A binder for the Tox-PL-2 domain-containing protein from Cyanophyceae faces a chemically mixed site. The surface is built mostly from loops, with exposed hydrophobic side chains lying among acidic and basic ones, so a partner has to cover the oily parts without stranding the charges away from water. The structures described here are computed, and each effect on binding comes from a calculation rather than a measurement.

The target sequence, which may be a single domain of the protein, is: MSQLSEEEIFQEIGKIIQRFDLYQCDACARAILQWLQANNIQGKILKLKTATRRDGYILSWRLERQDITNSITQTGVHYGVEVLGRVFDNLSVEGMTREDWLNDFDCPSHQFILTELDSL

The starting design, a 92-residue minibinder, is: MTLVEQFAAAIEGFKFEVIEEVLERARNELSPDDFERFLEELLARIKREVRELENDGDADEDDIDLRKLMIRLVARVLARVREKREAREAAQ

The predicted pose of the binder on its target:
Amino acid sequence: MSQLSEEEIFQEIGKIIQRFDLYQCDACARAILQWLQANNIQGKILKLKTATRRDGYILSWRLERQDITNSITQTGVHYGVEVLGRVFDNLSVEGMTREDWLNDFDCPSHQFILTELDSL
Amino acid sequence: MTLVEQFAAAIEGFKFEVIEEVLERARNELSPDDFERFLEELLARIKREVRELENDGDADEDDIDLRKLMIRLVARVLARVREKREAREAAQ
Repeated sequence: MSQLSEEEIFQEIGKIIQRFDLYQCDACARAILQWLQANNIQGKILKLKTATRRDGYILSWRLERQDITNSITQTGVHYGVEVLGRVFDNLSVEGMTREDWLNDFDCPSHQFILTELDSL
Repeated sequence: MTLVEQFAAAIEGFKFEVIEEVLERARNELSPDDFERFLEELLARIKREVRELENDGDADEDDIDLRKLMIRLVARVLARVREKREAREAAQ
């Protein structure tokens, strides 16, 4: 099969995500990007970083709704993969718009720096 | 030392893992009503601490920023706890 539908692509990404835990955002993003490349699908890495080093505590409101208030990182950095207008990360199997993804996070300074990357 | 005092001390020390641990213990060990009361007391205390820090000309911005994040977190957790209680009462 030389082409996958958008729904099939998102389902396969969700399967990949299920293999990863809370502090494995980089491994998850790499696995998603590798799968996309193997299937000739374009994707990009979104790197979200807190503005200062003392902001190493990032909350995810998706996780807070599940009573998980742990920081999603120890370094103040979080990664996602944007593909076909959706952003995917290790925190949930379904994709989000970029706006909703960015608004899902908070940190002490309330400020983030977003960088787009072709690879990790 | 009360759970509220433990949380406040962890904030002061920037001990993120202790903050997470105290909140989890409070959620799991207290009754729903006691947990709601814990969150209310905690929120009031952190808000007072922010006001005191903002009135202190020497306060570190990092101390204020962390407490503001905690206010946002605790307020959302409290709102959800209250919604669950109200839903249970409406179903009675």

The binder meets the site with its second and fourth helices and the loop before helix 2. Each variant is made from the best design so far, called the template, and compared with it. Residues belong to the binder unless identified as the target's.

What does V77H, in helix 4, do to the starting design? Predicted affinity falls. Valine only grazes target E64, whereas histidine hydrogen-bonds to it. However, F14, L69 and M70 lose their packing against target R54, L59 and Y57, respectively, which may cost more than the new bond provides.

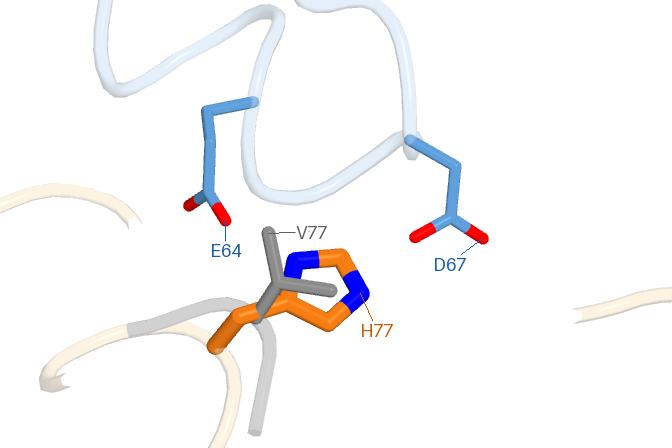
V77H beside target E64 and D67, with the old side chain in gray, the new one in orange and target residues in blue. The close-ups each come from a single predicted structure, whose polar contacts are dashed; a bond that most other predictions lack is treated as absent in the text.

How does D65F, earlier in the same helix, fare? It is expected to hurt badly. Aspartate rests against target P108 and S109, but the phenylalanine variant cannot be placed reliably on the target. A bulky ring may be hard to accommodate beside this loop.

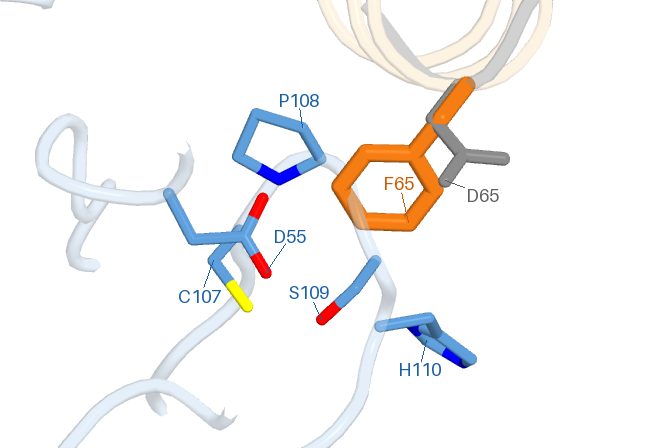
The D65F variant laid onto the template's pose, with target D55 and C107 to H110.

What follows when E20Y and R27L are made together in helix 2? Predicted affinity drops. Tyrosine lies against target I68, T69 and N70 but gives up glutamate's hydrogen bonds to target N70 and the S71 backbone. Leucine still touches target D67, without arginine's salt bridge. Either loss of polar pairing could be responsible.

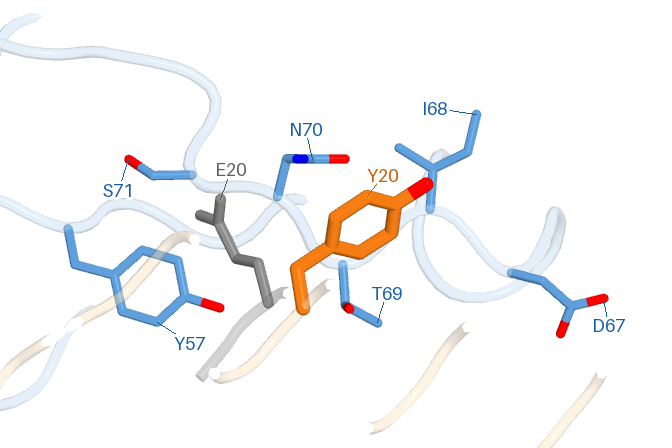
E20Y with target Y57 and the stretch from D67 to S71.

How does the helix 4 pair D62E and V77H compare with the template? Predicted affinity falls steeply. The longer glutamate forms salt bridges with target R53 as well as R54, but lacks aspartate's packing against the latter. H77 again bonds to target E64. Meanwhile, L69 leaves target L59 and R72 loses its bond to the target C107 backbone, so the added polar contacts seem a poor trade.

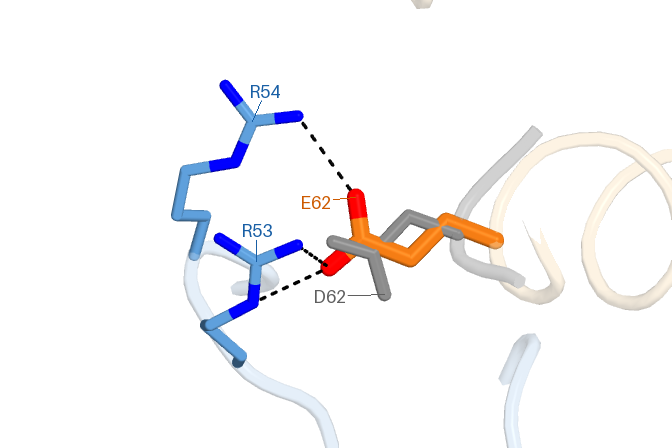
D62E alongside target R53 and R54.

What is the effect of L69K in helix 4? A large loss of affinity is predicted. Leucine nestles among target Y57, L59, D106, C107 and P108, and with lysine no dependable bound arrangement emerges. Burying a charge in these largely nonpolar surroundings is probably costly, even with an aspartate nearby.

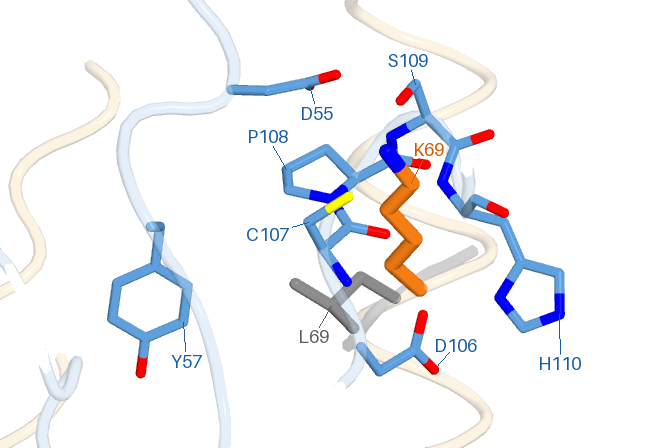
The L69K variant superimposed on the template's pose, near target D55, Y57 and D106 to H110.

Where does V77N leave the design? The mutation is expected to hurt. Like histidine, asparagine turns a glancing contact with target E64 into a hydrogen bond, and again packing suffers: L69 and L73 part from target L59, and M70 from target Y57. Forming this bond may shift helix 4 off its hydrophobic footing.

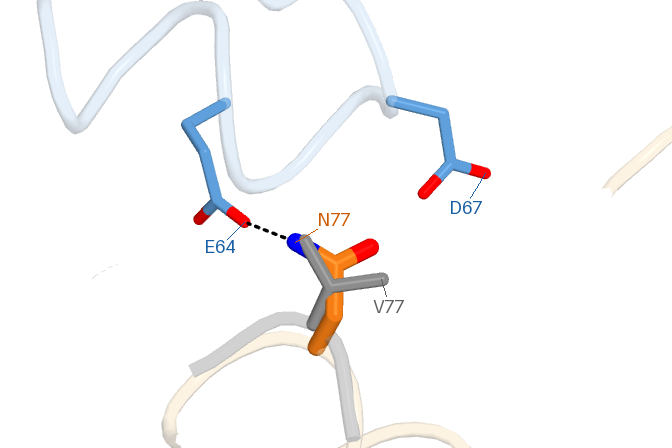
V77N next to target E64 and D67.

What happens with K84R, farther along helix 4? Predicted affinity rises, and this variant becomes the template. Lysine scarcely reaches target D67, while arginine forms a salt bridge with it, probably helped by its longer reach and broad guanidinium group. R80 gives up its own bridge to that aspartate and some contact with target E64, but the exchange appears worthwhile.

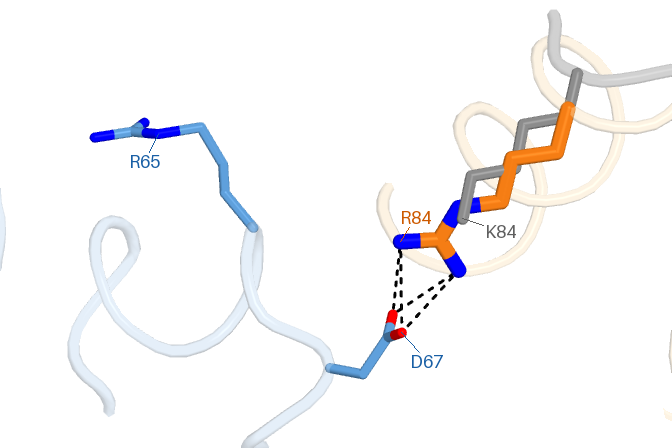
K84R with target R65 and D67.

How does the new template respond to L69T? Predicted affinity falls sharply, and the binder's placement becomes uncertain. Threonine is shorter and more polar than leucine, and probably cannot fill the space between target Y57, L59 and P108. Together with the lysine result, this suggests a need for a well-fitted hydrophobic side chain.

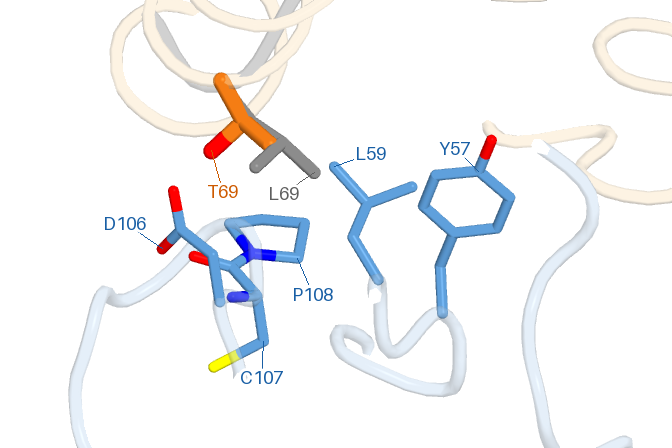
L69T among target Y57, L59, D106, C107 and P108.

What comes of combining F14L, in the loop, with I19L, in helix 2? The pair is expected to hurt a great deal. F14 lies against target R54 and I19 brushes target Y57, but neither leucine keeps a lasting contact. E20 also loses its hydrogen bond to target N70. A flat ring may suit the target's arginine better, although the two mutations' effects cannot be separated.

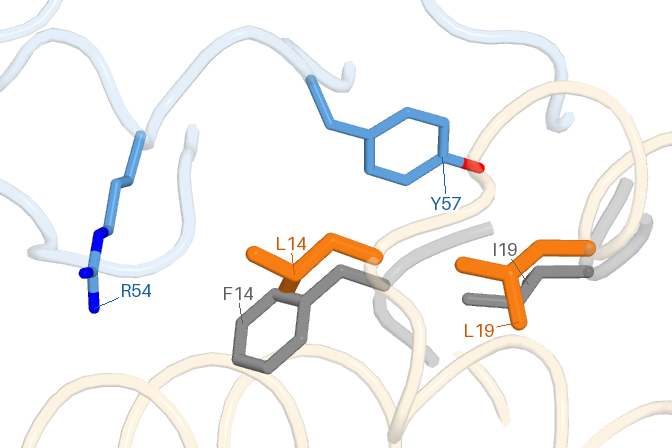
F14L and I19L with target R54 and Y57.

And what of F14H alone? It is expected to help, and it joins K84R in the template. Histidine preserves the packing against target R54 and adds a hydrogen bond to target D55, which phenylalanine's ring cannot make. That bond seems to outweigh the loss of the salt bridge between D62 and target R54.

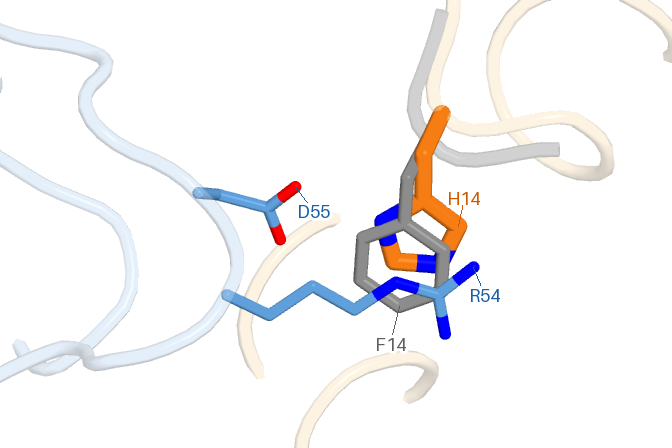
F14H beside target R54 and D55.

Which way does R72H, in helix 4, move the prediction? Predicted affinity falls. Arginine engages a target loop through a salt bridge to D106, a hydrogen bond to the C107 backbone and packing against H110. Histidine instead leans on target W61. Despite some new contacts elsewhere, the shorter, mostly neutral ring apparently cannot replace arginine's reach and charge.

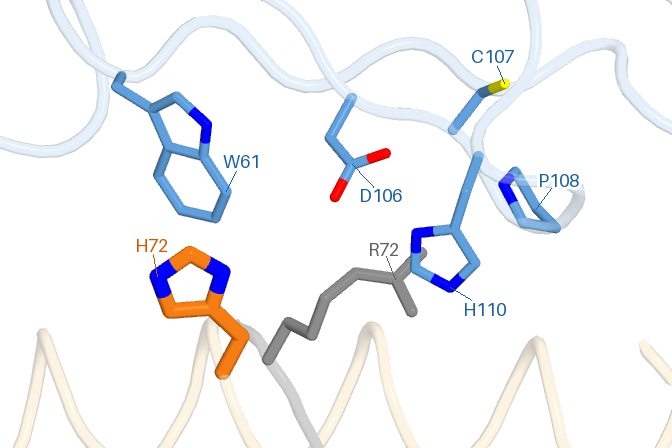
R72H with target W61, D106, C107, P108 and H110.

What does L73Y do at the neighboring position? It lowers predicted affinity greatly. Tyrosine keeps leucine's contacts with target L59 and T69 and extends to target W61 and E64, but L69 loses touch with target Y57. The larger ring may disturb the fit around it, even while touching more of the target.

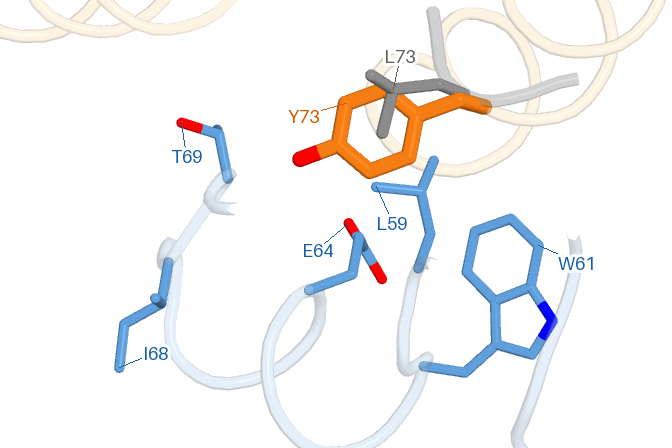
L73Y amid target L59, W61, E64, I68 and T69.

How do H14V and D65L perform together? They are expected to hurt. Valine loses histidine's packing against target R54 and its bond to target D55. Leucine only skims target P108 and S109, where aspartate sits against the proline. Both positions lose contact, so neither can take the blame alone.

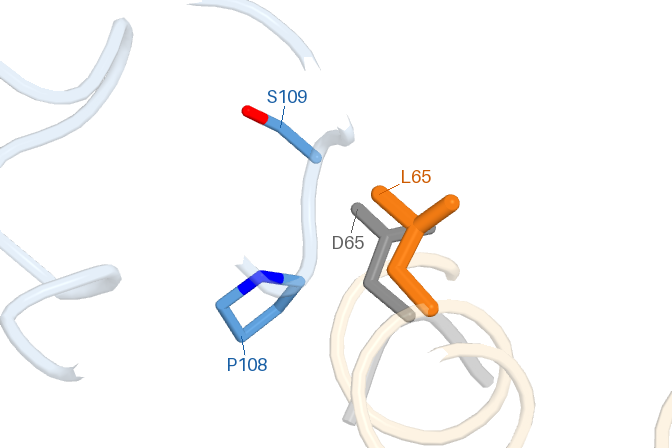
D65L near target P108 and S109.

What results from pairing H14W with R72Y? Predicted affinity drops steeply. Tryptophan covers target R54 and D55 without histidine's hydrogen bond. Tyrosine meets target W61 and bonds to target E64, abandoning arginine's hold on target D106, C107 and H110. Helix 2 also loses contacts at E20, L23 and R27. The change at position 72 echoes R72H, but either mutation may contribute.

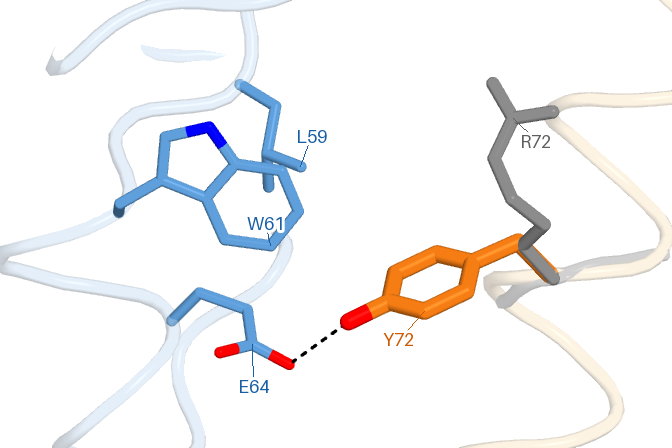
R72Y with target L59, W61 and E64, the old binder laid onto the new pose.

What does the charge reversal D65R bring? A fall in predicted affinity. Arginine retains the packing against target P108 and adds target S109, while D62 regains its salt bridge to target R54. These contacts do not explain the decline.

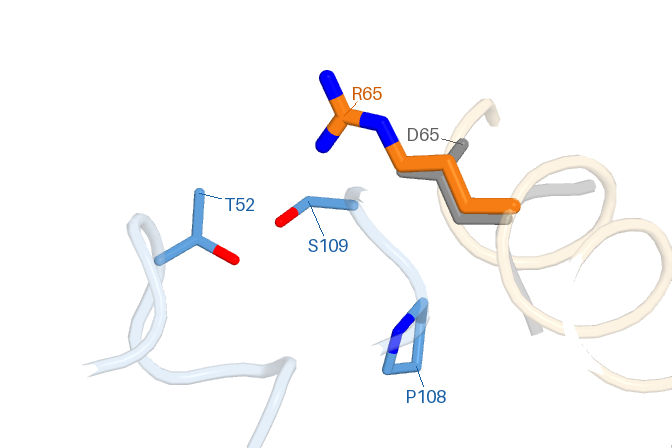
D65R alongside target T52, P108 and S109.

How does helix 2 take F16R together with E20L? The combination is expected to hurt severely. F16 rests on target D55 and Y57; arginine keeps the tyrosine contact and bonds to the backbone of target G56 and Q74. Leucine touches target T69 and N70 but cannot make glutamate's hydrogen bonds to target N70 and S71. Their loss is a plausible cause, though it is not tested alone.

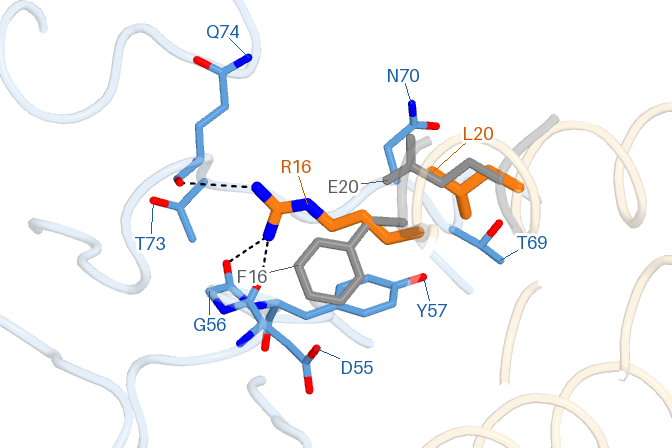
F16R and E20L with target residues including G56, Y57, T69, N70 and Q74.

What is the outcome of L73F in helix 4? Predicted affinity falls a long way. Leucine sits against target L59 and T69, whereas the phenylalanine variant settles into no trustworthy position on the target. Since tyrosine also fares poorly here, the trouble probably lies in the ring's size and shape rather than in tyrosine's hydroxyl.

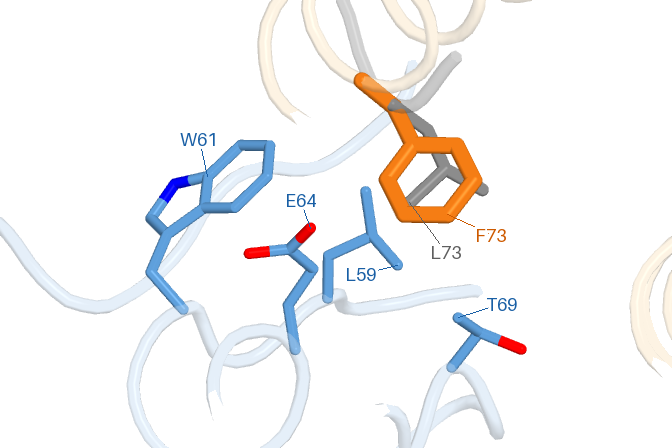
L73F with target L59, W61, E64 and T69.

What about F16H and E20D together in helix 2? Predicted affinity rises, and both mutations enter the template. Histidine keeps the ring contacts with target D55 and Y57 and adds a hydrogen bond to that aspartate. D20 retains the bond to the target S71 backbone and exchanges the one to target N70 for one to target Y57. The pair seems to add polar pairing while preserving ring packing, but each mutation's share is unknown.

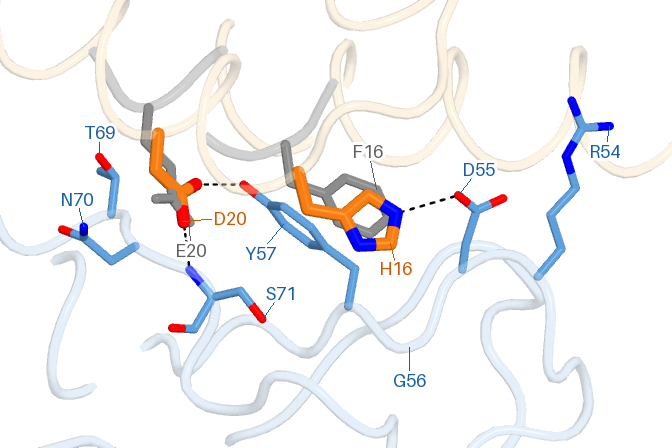
F16H and E20D with target R54 to Y57 and T69 to S71.

How does I19L, in helix 2, combine with L66T, in helix 4? The pair is expected to hurt. L19 rests on target Y57, which isoleucine only brushes, and threonine hydrogen-bonds to target D55, where L66 makes just faint contact with target D55 and P108. D20, however, loses its packing against target Y57. That loss may offset the gains, but the contacts give no clear explanation.

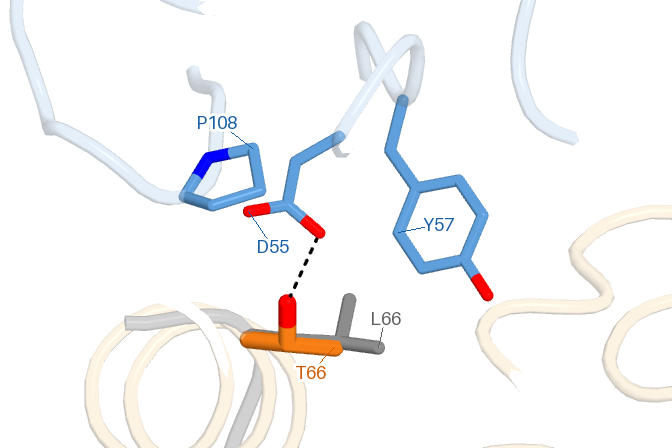
L66T near target D55, Y57 and P108.

The best design overall carries F14H, F16H, E20D and K84R. Its predicted affinity is far higher than that of the starting design, and its interface is modelled with confidence.

Its sequence is: MTLVEQFAAAIEGHKHEVIDEVLERARNELSPDDFERFLEELLARIKREVRELENDGDADEDDIDLRKLMIRLVARVLARVRERREAREAAQ

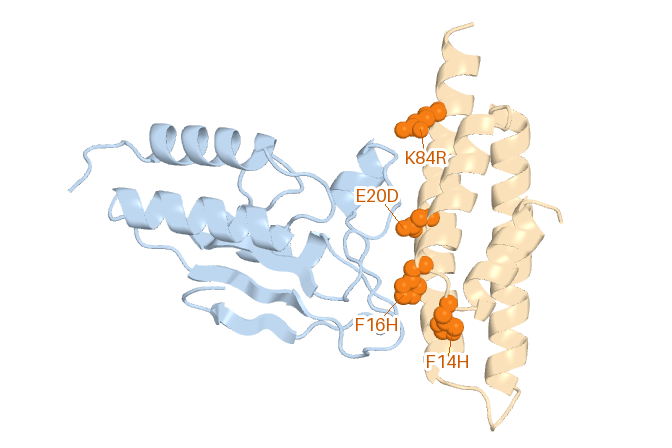
The final complex, with the target in pale blue, the binder in pale orange and the side chains that differ from the start as orange spheres.

The predictions favor a binder with a closely fitted hydrophobic center on helix 4: L69 among target Y57, L59 and P108, and L73 against target L59 and T69, with M70 also resting on target Y57. Around this center, they favor arginines that reach the target's acidic residues, with R72 meeting target D106 and R84 joining R27 at target D67. R76 and R80 pair with target E64, though neither is varied. In the loop and helix 2, the preferred side chains combine packing with hydrogen bonding. Histidines at 14 and 16 lie against target R54 and Y57, respectively, while both bond to target D55, and an aspartate at 20, tested only alongside H16, bonds to target Y57 and the S71 backbone.

The predictions disfavor charged or small polar residues at 69, aromatic rings at 72 or 73, and larger replacements for D65. Aliphatic residues at 14 and hydrophobic ones at 20 also look unpromising, though the evidence comes only from paired mutations. An added hydrogen bond, as at position 77, is not expected to help when it comes at the expense of the central packing.